An antibody Fv against a CAAX prenyl protease 2-like protein

The starting design is an antibody Fv set against helices and the C-terminal tail of a Bacillota protein with a CAAX prenyl protease 2/Lysostaphin resistance protein A-like domain. All structures and outcomes here are computer predictions, not measurements.

Target: MGWFMAGLATGMAMMLLVHLVQRAGGWVTMGPGEGFGDGRGWASLAALVAVSALEEWFFRGLLFGWMLPRAGSLATLAATSLLFGLLHLGNRVNGLTVFNAVLAGAAFGAARLHTGGLGLAAGIHVGWNLMQWPLLGYPLYGAEERGFLRFPKLLTARPGGPPLLSGGRFGPEASLLDTAAFGLLLVWLLRRMEWL

Starting design: VH: EVQLVESGGGLVQPGGSLRLSCAASGFTYSYYSDHWVRQAPGKGLEWVASIKVNSLMMSYADSVKGRFTISADTSKNTAYLQMNSLRAEDTAVYYCARKIFSDFFFGPYLIQYWGQGTLVTVSS VL: DIQMTQSPSSLSASVGDRVTITCRASQSILLDVAWYQQKPGKAPKLLIYSNSNRNSGVPSRFSGSRSGTDFTLTISSLQPEDFATYYCQQRLLAQWTFGQGTKVEIK

Backbone model:
Amino acid sequence: MGWFMAGLATGMAMMLLVHLVQRAGGWVTMGPGEGFGDGRGWASLAALVAVSALEEWFFRGLLFGWMLPRAGSLATLAATSLLFGLLHLGNRVNGLTVFNAVLAGAAFGAARLHTGGLGLAAGIHVGWNLMQWPLLGYPLYGAEERGFLRFPKLLTARPGGPPLLSGGRFGPEASLLDTAAFGLLLVWLLRRMEWL
Amino acid sequence: EVQLVESGGGLVQPGGSLRLSCAASGFTYSYYSDHWVRQAPGKGLEWVASIKVNSLMMSYADSVKGRFTISADTSKNTAYLQMNSLRAEDTAVYYCARKIFSDFFFGPYLIQYWGQGTLVTVSS
Amino acid sequence: DIQMTQSPSSLSASVGDRVTITCRASQSILLDVAWYQQKPGKAPKLLIYSNSNRNSGVPSRFSGSRSGTDFTLTISSLQPEDFATYYCQQRLLAQWTFGQGTKVEIK
Repeated sequence: MGWFMAGLATGMAMMLLVHLVQRAGGWVTMGPGEGFGDGRGWASLAALVAVSALEEWFFRGLLFGWMLPRAGSLATLAATSLLFGLLHLGNRVNGLTVFNAVLAGAAFGAARLHTGGLGLAAGIHVGWNLMQWPLLGYPLYGAEERGFLRFPKLLTARPGGPPLLSGGRFGPEASLLDTAAFGLLLVWLLRRMEWL
Repeated sequence: EVQLVESGGGLVQPGGSLRLSCAASGFTYSYYSDHWVRQAPGKGLEWVASIKVNSLMMSYADSVKGRFTISADTSKNTAYLQMNSLRAEDTAVYYCARKIFSDFFFGPYLIQYWGQGTLVTVSS
Repeated sequence: DIQMTQSPSSLSASVGDRVTITCRASQSILLDVAWYQQKPGKAPKLLIYSNSNRNSGVPSRFSGSRSGTDFTLTISSLQPEDFATYYCQQRLLAQWTFGQGTKVEIK
């Protein structure tokens, strides 16, 4: 439980710092969001948390738990990171988004190795997504509002600078700031578990 | 207070096997790693193996890979080193050490505990 | 393999002397070096971690530093209890490598 809360705070802080850099660079414009005014808004928020946690349960729970005793820690980390990145191959992704997905998978895997559970990884993942989308209103992995489904936001973030810095319409996962955030997290975790 | 006690050392013939234990008492931390370090008579320290018990992440020195297996039983607060296919150059005092990982990003730095060592002699 | 070459292998000094022990790494990347003290018949004791940070309870006369691939332990004013063998130690990919040791003896 404590690791999930620590992860949540870390993931939210990481995304907030990315946002502050975007603001300082003039690469994002902020506006009001639609809020969480009905039950479908709150259900959508709960679904975001649940999907993020379920994804970590599969990768860092099941897959990691199965592979680690069979293949060792380095092979397990590499394979789960690559698979995490590959399962994020969607329409209109580019090399940077794939690299960032693999890098995030490596950071989540390192969190799993450091703590021996999925709390830290799940917390960081959930915290980043919560700050990114419902709180700050950045695009989430290229998703746009769809049809008549309502996606709650407190604020709206409109990217406007160079796409490598802002992530453009795809969102922060297409930016070098995502690369820096998860790269630094990965290095920090690797040092805490004495790989580096 | 916190104590690590190694046991299981002794005299064994080349090709034989031996299992070392490192039992901890007075220990309350949940996140730690255990390490085996050996010292041949009159020689320096040589790292042997490590296990991060939370994740079961294991590492071995090249000189012992395939022959030694590190393991842990957290319910008994004990780490083990299974040594197979022993050679004369494995003769040493074997120390166990325990390193504590903080539960928080800014918690206390590096706390280490060491045992007293147990002698392993591999000789005909 | 990362090798740690420690020098000198032994030295003689008097109480009050400044003592410097050097450890050189075979590779220059992201190394995090610790220093240990060992007295005869006893387990090693951690003195310095992360190149320069003193462990809890370690006197301020012990200091560590780094210049490139050279890592240095300095004892600013040697005390009677400091006569021991000192080891540097690195950890990369969760593998530890110790230096050969430096025995500090009474002159």

Numbering runs sequentially along each chain. Heavy-chain Y31 lies against target W3 and T115, and heavy-chain F105 against target T10 and W188. In CDR-H2, K52 and S55 hydrogen-bond to the backbone of target H114 and L113, with M57 packed nearby. At the tail, heavy-chain K99 and light-chain R91 form salt bridges with target E194, and light-chain D32 forms one with target R191. Each variant is compared with the parent, the best design up to that point.

The first variant combines heavy-chain S102V with light-chain L92I and is predicted to impair binding. In the parent, CDR-H3 residue S102 only grazes target W3 and R192, while L92 in CDR-L3 rests on target L196. Both new side chains branch close to the backbone, which may strain the loops, but the variant has no reliable pose to show this.

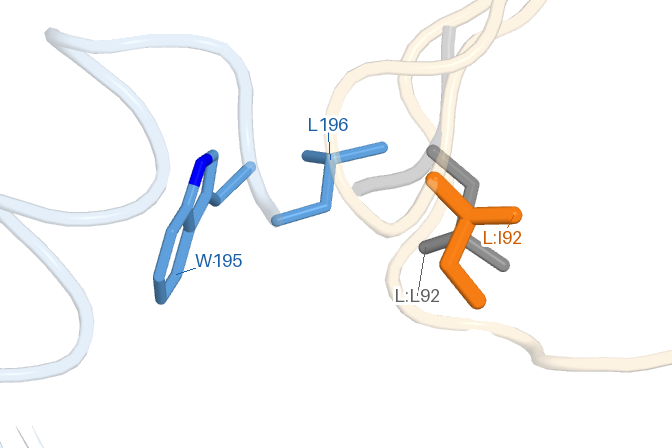
Light-chain L92I near target W195 and L196, with the old side chain gray, the new one orange and target residues blue. Only one of the repeated predictions is pictured each time, with dashes for its possible hydrogen bonds; the text follows the consensus of the predictions, so the two can differ.

Heavy-chain N54A with heavy-chain L110Y is predicted to be harmless. N54 in CDR-H2 brushes target H114, T115 and G116, and alanine still brushes the last two. Position 110 in CDR-H3 has no steady contact as either residue, so there seems little to lose at either site.

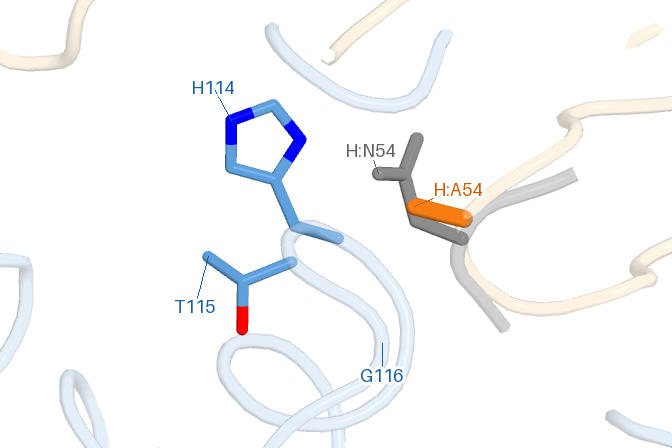
Heavy-chain N54A beside target H114, T115 and G116.

Heavy-chain M57Y with heavy-chain D103I comes out far behind in the prediction. The flexible M57 fits among target S73, L113, M193 and W195, whereas D103 in CDR-H3 only skims target W3. A rigid ring may not fit where methionine does, though with no dependable pose, the loss of the aspartate remains equally suspect.

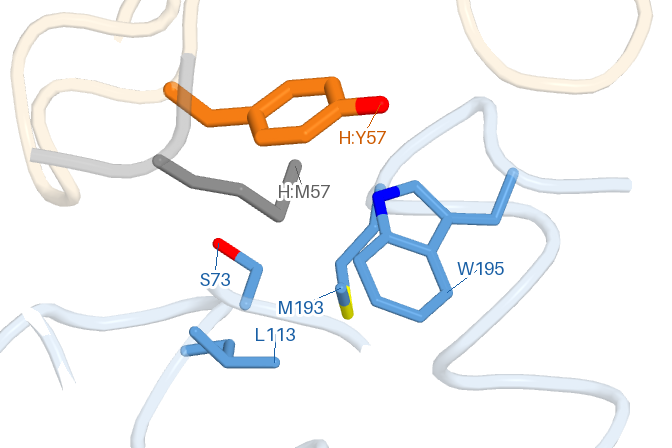
Heavy-chain M57Y among target S73, L113, M193 and W195.

Heavy-chain Y31V with heavy-chain F105A is predicted to improve binding. In CDR-H1, valine gives up tyrosine's hydrogen bond to target W3 but packs against W3, H114 and T115. In CDR-H3, alanine loses the packing on target T10 and W188 and a backbone hydrogen bond to R192. A snugger fit at 31 may outweigh those losses, but neither replacement is tested alone. Both enter the parent.

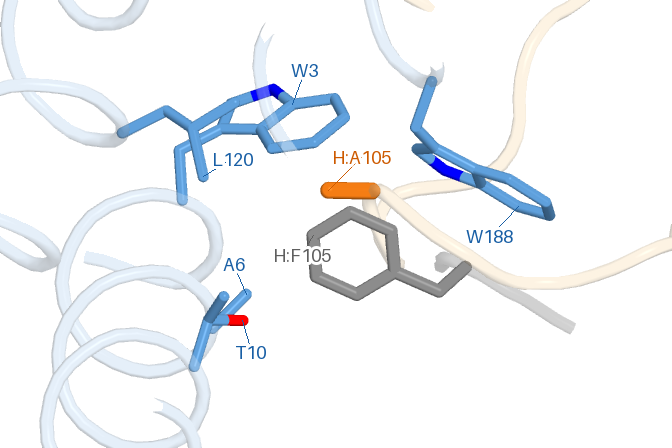
Heavy-chain F105A with target W3, A6, T10, L120 and W188.

Heavy-chain F101N with heavy-chain F104P, both in CDR-H3, is computed to be strongly unfavorable. F101 lies against target H114 and R192, which the smaller, polar asparagine hardly reaches. Proline packs on target W3 more than F104 does, but it also constrains the backbone. Either the missing ring at 101 or a reshaped loop could account for the drop.

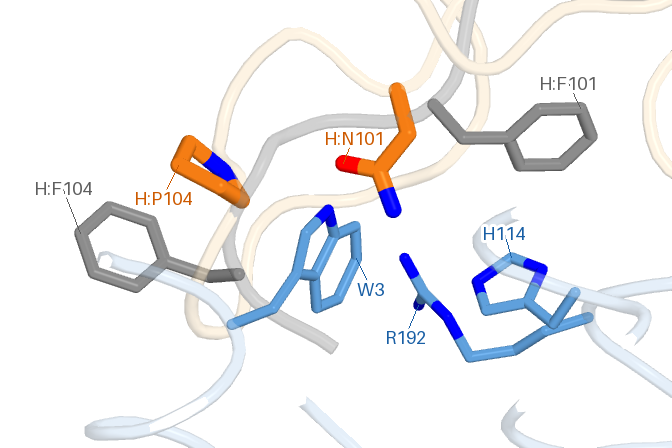
Heavy-chain F104P and F101N near target W3, H114 and R192, with the old binder laid onto the new pose.

Heavy-chain S55F with light-chain R91N is predicted to impair binding severely. S55 sits against target L113 and hydrogen-bonds through its backbone to target S73, while R91 in CDR-L3 pairs with target E194. The variant has no trustworthy pose. Phenylalanine may crowd a close approach, and neutral asparagine cannot make the salt bridge.

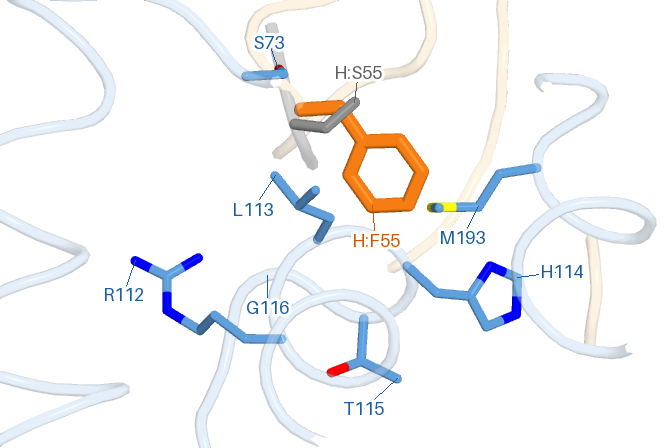
Heavy-chain S55F near target S73, L113, H114 and M193, with the variant laid onto the earlier design's pose.

Light-chain A94P, on its own, falls far behind in the prediction. A94 in CDR-L3 makes a backbone-to-backbone hydrogen bond with target E194, and proline keeps no steady contact. Proline lacks an amide hydrogen and restricts backbone angles, so it probably disturbs how this loop meets the tail.

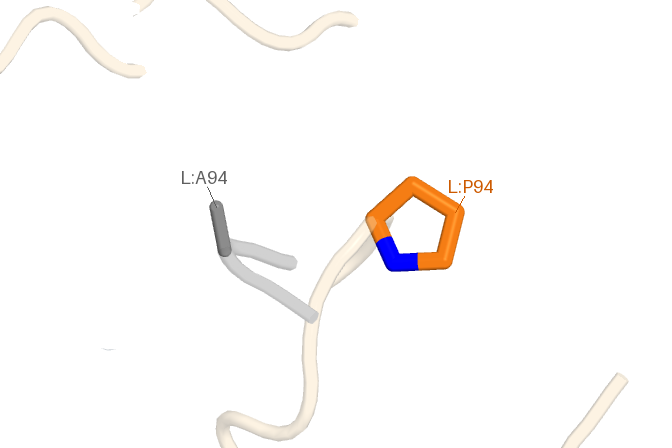
Light-chain A94P, with the old binder laid onto the new pose and no target residue close enough to draw.

Light-chain L30Q with light-chain L93I is predicted to be harmful. Position 30 in CDR-L1 grazes target R191 before and after. L93 in CDR-L3 lightly touches target E194, W195 and L196, and isoleucine reaches only the first two. Such small shifts do not explain the result.

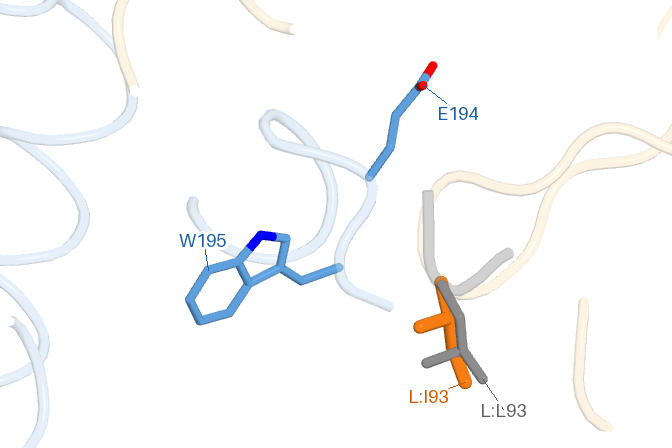
Light-chain L93I beside target E194 and W195.

The single replacement heavy-chain K52H is computed to be favorable. Lysine packs on target H114 and bonds to its backbone. Histidine also packs on and hydrogen-bonds to H114, and adds packing on target M193. Its compact, polar ring seems suited to bridging the two. Heavy-chain S33 and H35 now reach target E194, while light-chain A94 loses its bond there, so that bond is apparently dispensable. H52 joins the parent.

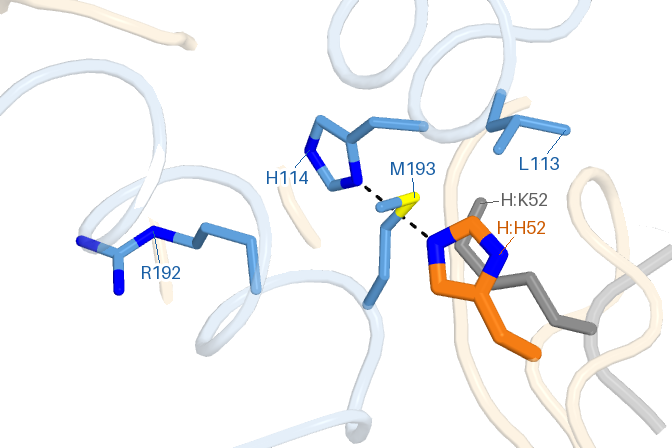
Heavy-chain K52H with target L113, H114, R192 and M193.

Heavy-chain F104Y with light-chain L93I leaves predicted binding about the same. Neither ring at 104 has a steady contact, and position 93 keeps its backbone hydrogen bond to target L196, which needs no particular side chain. This tolerance hints that L30Q caused the earlier loss alongside L93I, although the parent has since changed.

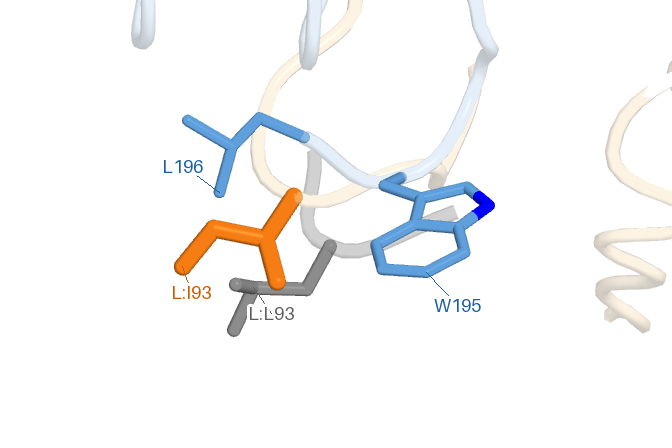
Light-chain L93I beside target W195 and L196.

Heavy-chain S55A with heavy-chain A105Y comes out ahead in the prediction. Alanine at 55 loses the bond to target S73 but retains the packing and backbone bond with target L113. Where A105 scarcely meets target T10, tyrosine spreads across W3, A6, T10, L120 and W188 and restores the backbone bond to R192. Covering this largely hydrophobic helical surface is the likeliest source of the gain, though S55A may contribute. Both are carried forward.

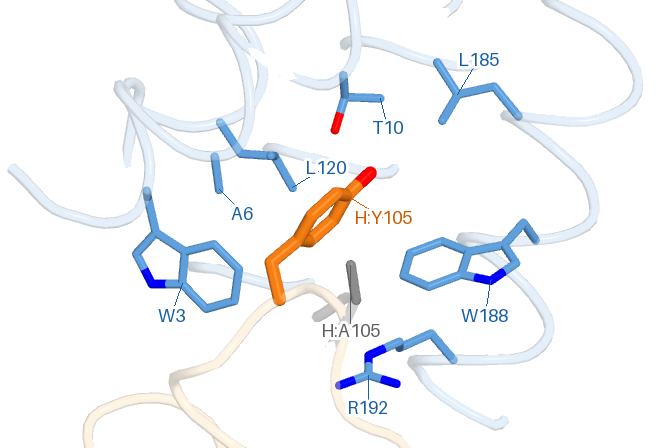
Heavy-chain A105Y with target W3, A6, T10, L120, L185, W188 and R192, the old binder laid onto the new pose.

Heavy-chain M57L with light-chain L92W is computed to be neutral. Leucine packs on target W195 as methionine does, suggesting that either aliphatic side chain serves. L92 has no steady contact in this parent, and tryptophan only brushes target R191 and L196. The parent is retained.

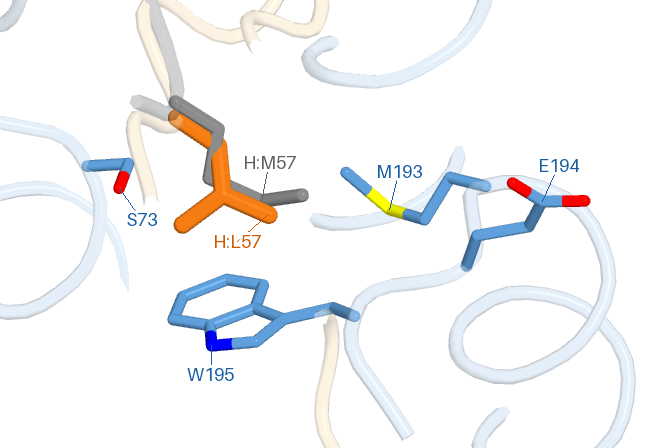
Heavy-chain M57L near target S73, M193, E194 and W195.

Heavy-chain G107D with light-chain D32S is predicted to impair binding. Position 107 in CDR-H3 grazes target R192 either way, with no salt bridge from the new aspartate. Serine at 32 in CDR-L1 removes a negative charge near target E194, which might be expected to help. However, heavy-chain L56 and F101 lose their packing on target L68 and E194, perhaps because the loops shift without the flexible glycine.

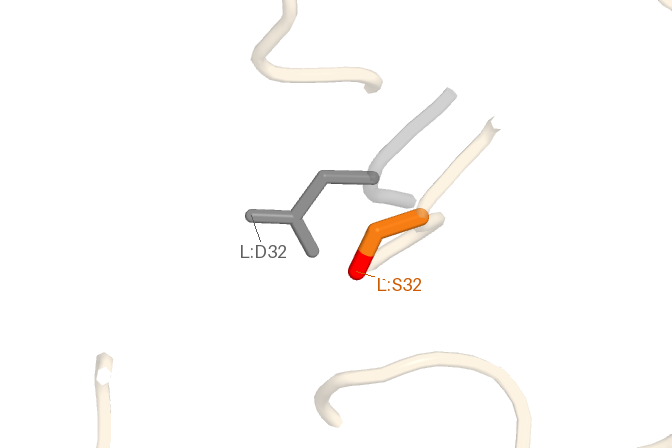
Light-chain D32S, with the old binder laid onto the new pose and no target residue near enough to draw.

Heavy-chain N54Y with heavy-chain L56F is predicted to be very harmful. In this parent N54 hydrogen-bonds to the backbone of target H114 and T115, while tyrosine merely rests on G116. L56 covers target L68 and P69, and phenylalanine keeps only L68. Heavy-chain A55 also loses its bond to target L113. Since alanine at 54 is tolerated in the starting design, added bulk may matter as much as the missing amide.

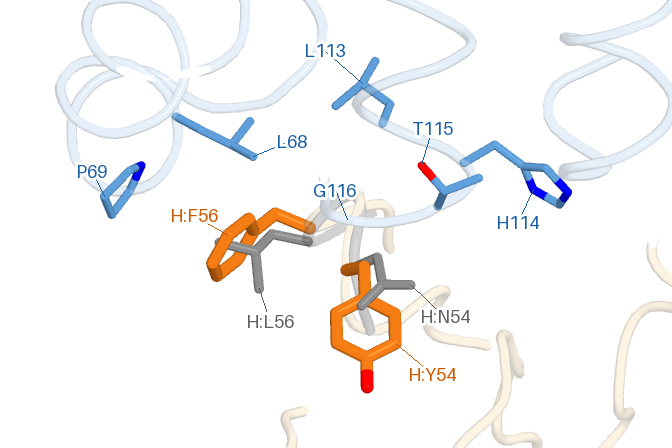
Heavy-chain N54Y and L56F with target L68, P69, L113, H114, T115 and G116.

Heavy-chain F106Y with light-chain R91D is computed to be highly unfavorable, and no reliable pose emerges. F106 in CDR-H3 has no steady contact. R91, despite lying near the like charge of target R191, forms a salt bridge with E194 and bonds to the backbone of E194 and L196. Aspartate would turn that attraction into repulsion, making it the more probable cause.

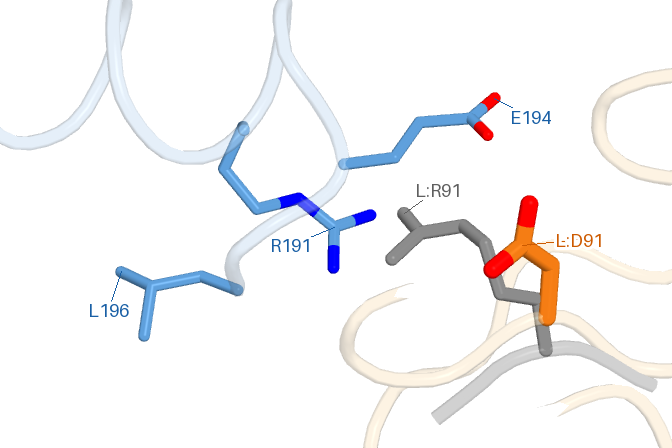
Light-chain R91D near target R191, E194 and L196, with the variant laid onto the earlier design's pose.

Heavy-chain L56Q with light-chain R91W comes out behind in the prediction. Polar glutamine barely reaches target L68 and loses P69. Tryptophan still packs on target E194 but gives up arginine's salt bridge and hydrogen bonds. Heavy-chain H52 and N54 also lose bonds to target H114, so either replacement could be responsible.

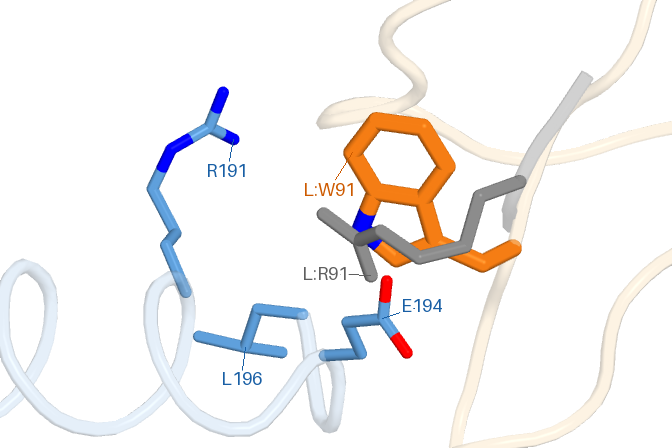
Light-chain R91W with target R191, E194 and L196.

Heavy-chain D103Y with light-chain L30Y is predicted to be harmful. Y103 packs on target G2 and W3, whereas aspartate only skims W3. Y30 packs on target R191 but lacks the backbone hydrogen bond that L30 makes to it. Heavy-chain F101 and Y105 lose contact with target E194 and A6, respectively, so the new rings may gain their packing at the expense of the existing fit.

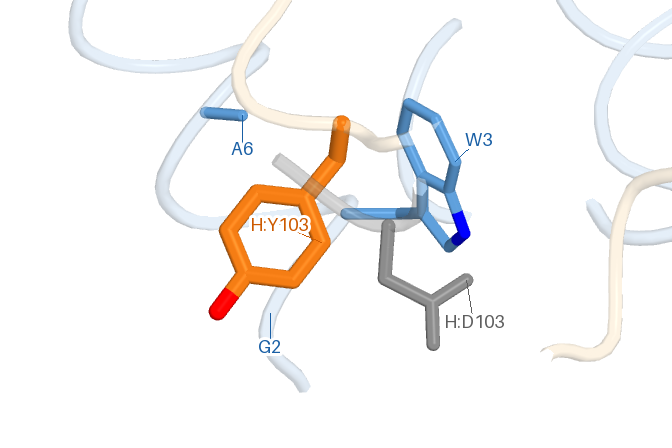
Heavy-chain D103Y near target G2, W3 and A6.

The best design overall carries heavy-chain Y31V, K52H, S55A and F105Y, the last reached by way of alanine. It is predicted to bind far better than the starting design, with a confidently modelled interface.

Final design: VH: EVQLVESGGGLVQPGGSLRLSCAASGFTYSVYSDHWVRQAPGKGLEWVASIHVNALMMSYADSVKGRFTISADTSKNTAYLQMNSLRAEDTAVYYCARKIFSDFYFGPYLIQYWGQGTLVTVSS VL: DIQMTQSPSSLSASVGDRVTITCRASQSILLDVAWYQQKPGKAPKLLIYSNSNRNSGVPSRFSGSRSGTDFTLTISSLQPEDFATYYCQQRLLAQWTFGQGTKVEIK

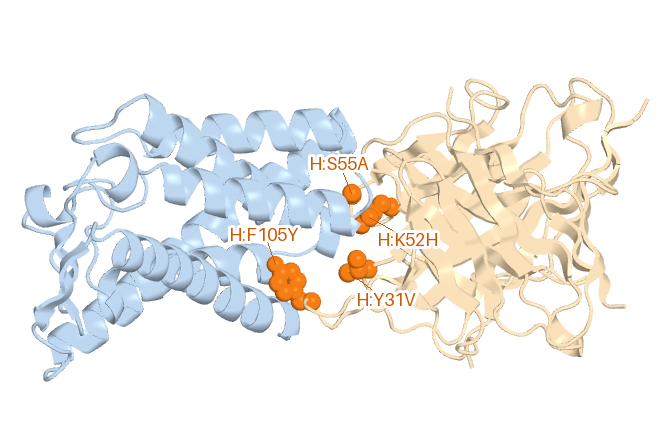
The final complex, with the target pale blue, the binder pale orange and side chains that differ from the start as orange spheres.

Against this target, the predictions favor a broad aromatic at heavy-chain 105 over the helical surface of target W3, A6, T10, L120 and W188, though tyrosine is never compared directly with phenylalanine. Around target H114 they favor a compact hydrophobic residue at heavy-chain 31, phenylalanine at 101 and histidine at 52, the only gain traced to a single replacement. The rest of CDR-H2 fares best with modest side chains: asparagine or alanine at 54, alanine at 55 against target L113, leucine at 56 on target L68 and P69, and methionine or leucine at 57 on target W195.

At the tail, the predictions favor positive charge around target E194, supplied by light-chain R91 and the never-varied heavy-chain K99. Every variant lacking R91 falls behind, although each carries a second replacement. Proline at light-chain 94 is the clearest thing to avoid. On the weaker evidence of paired replacements, the predictions also disfavor aromatics at heavy-chain 54 to 57, changes at light-chain 30, and the loss of heavy-chain D103 or G107.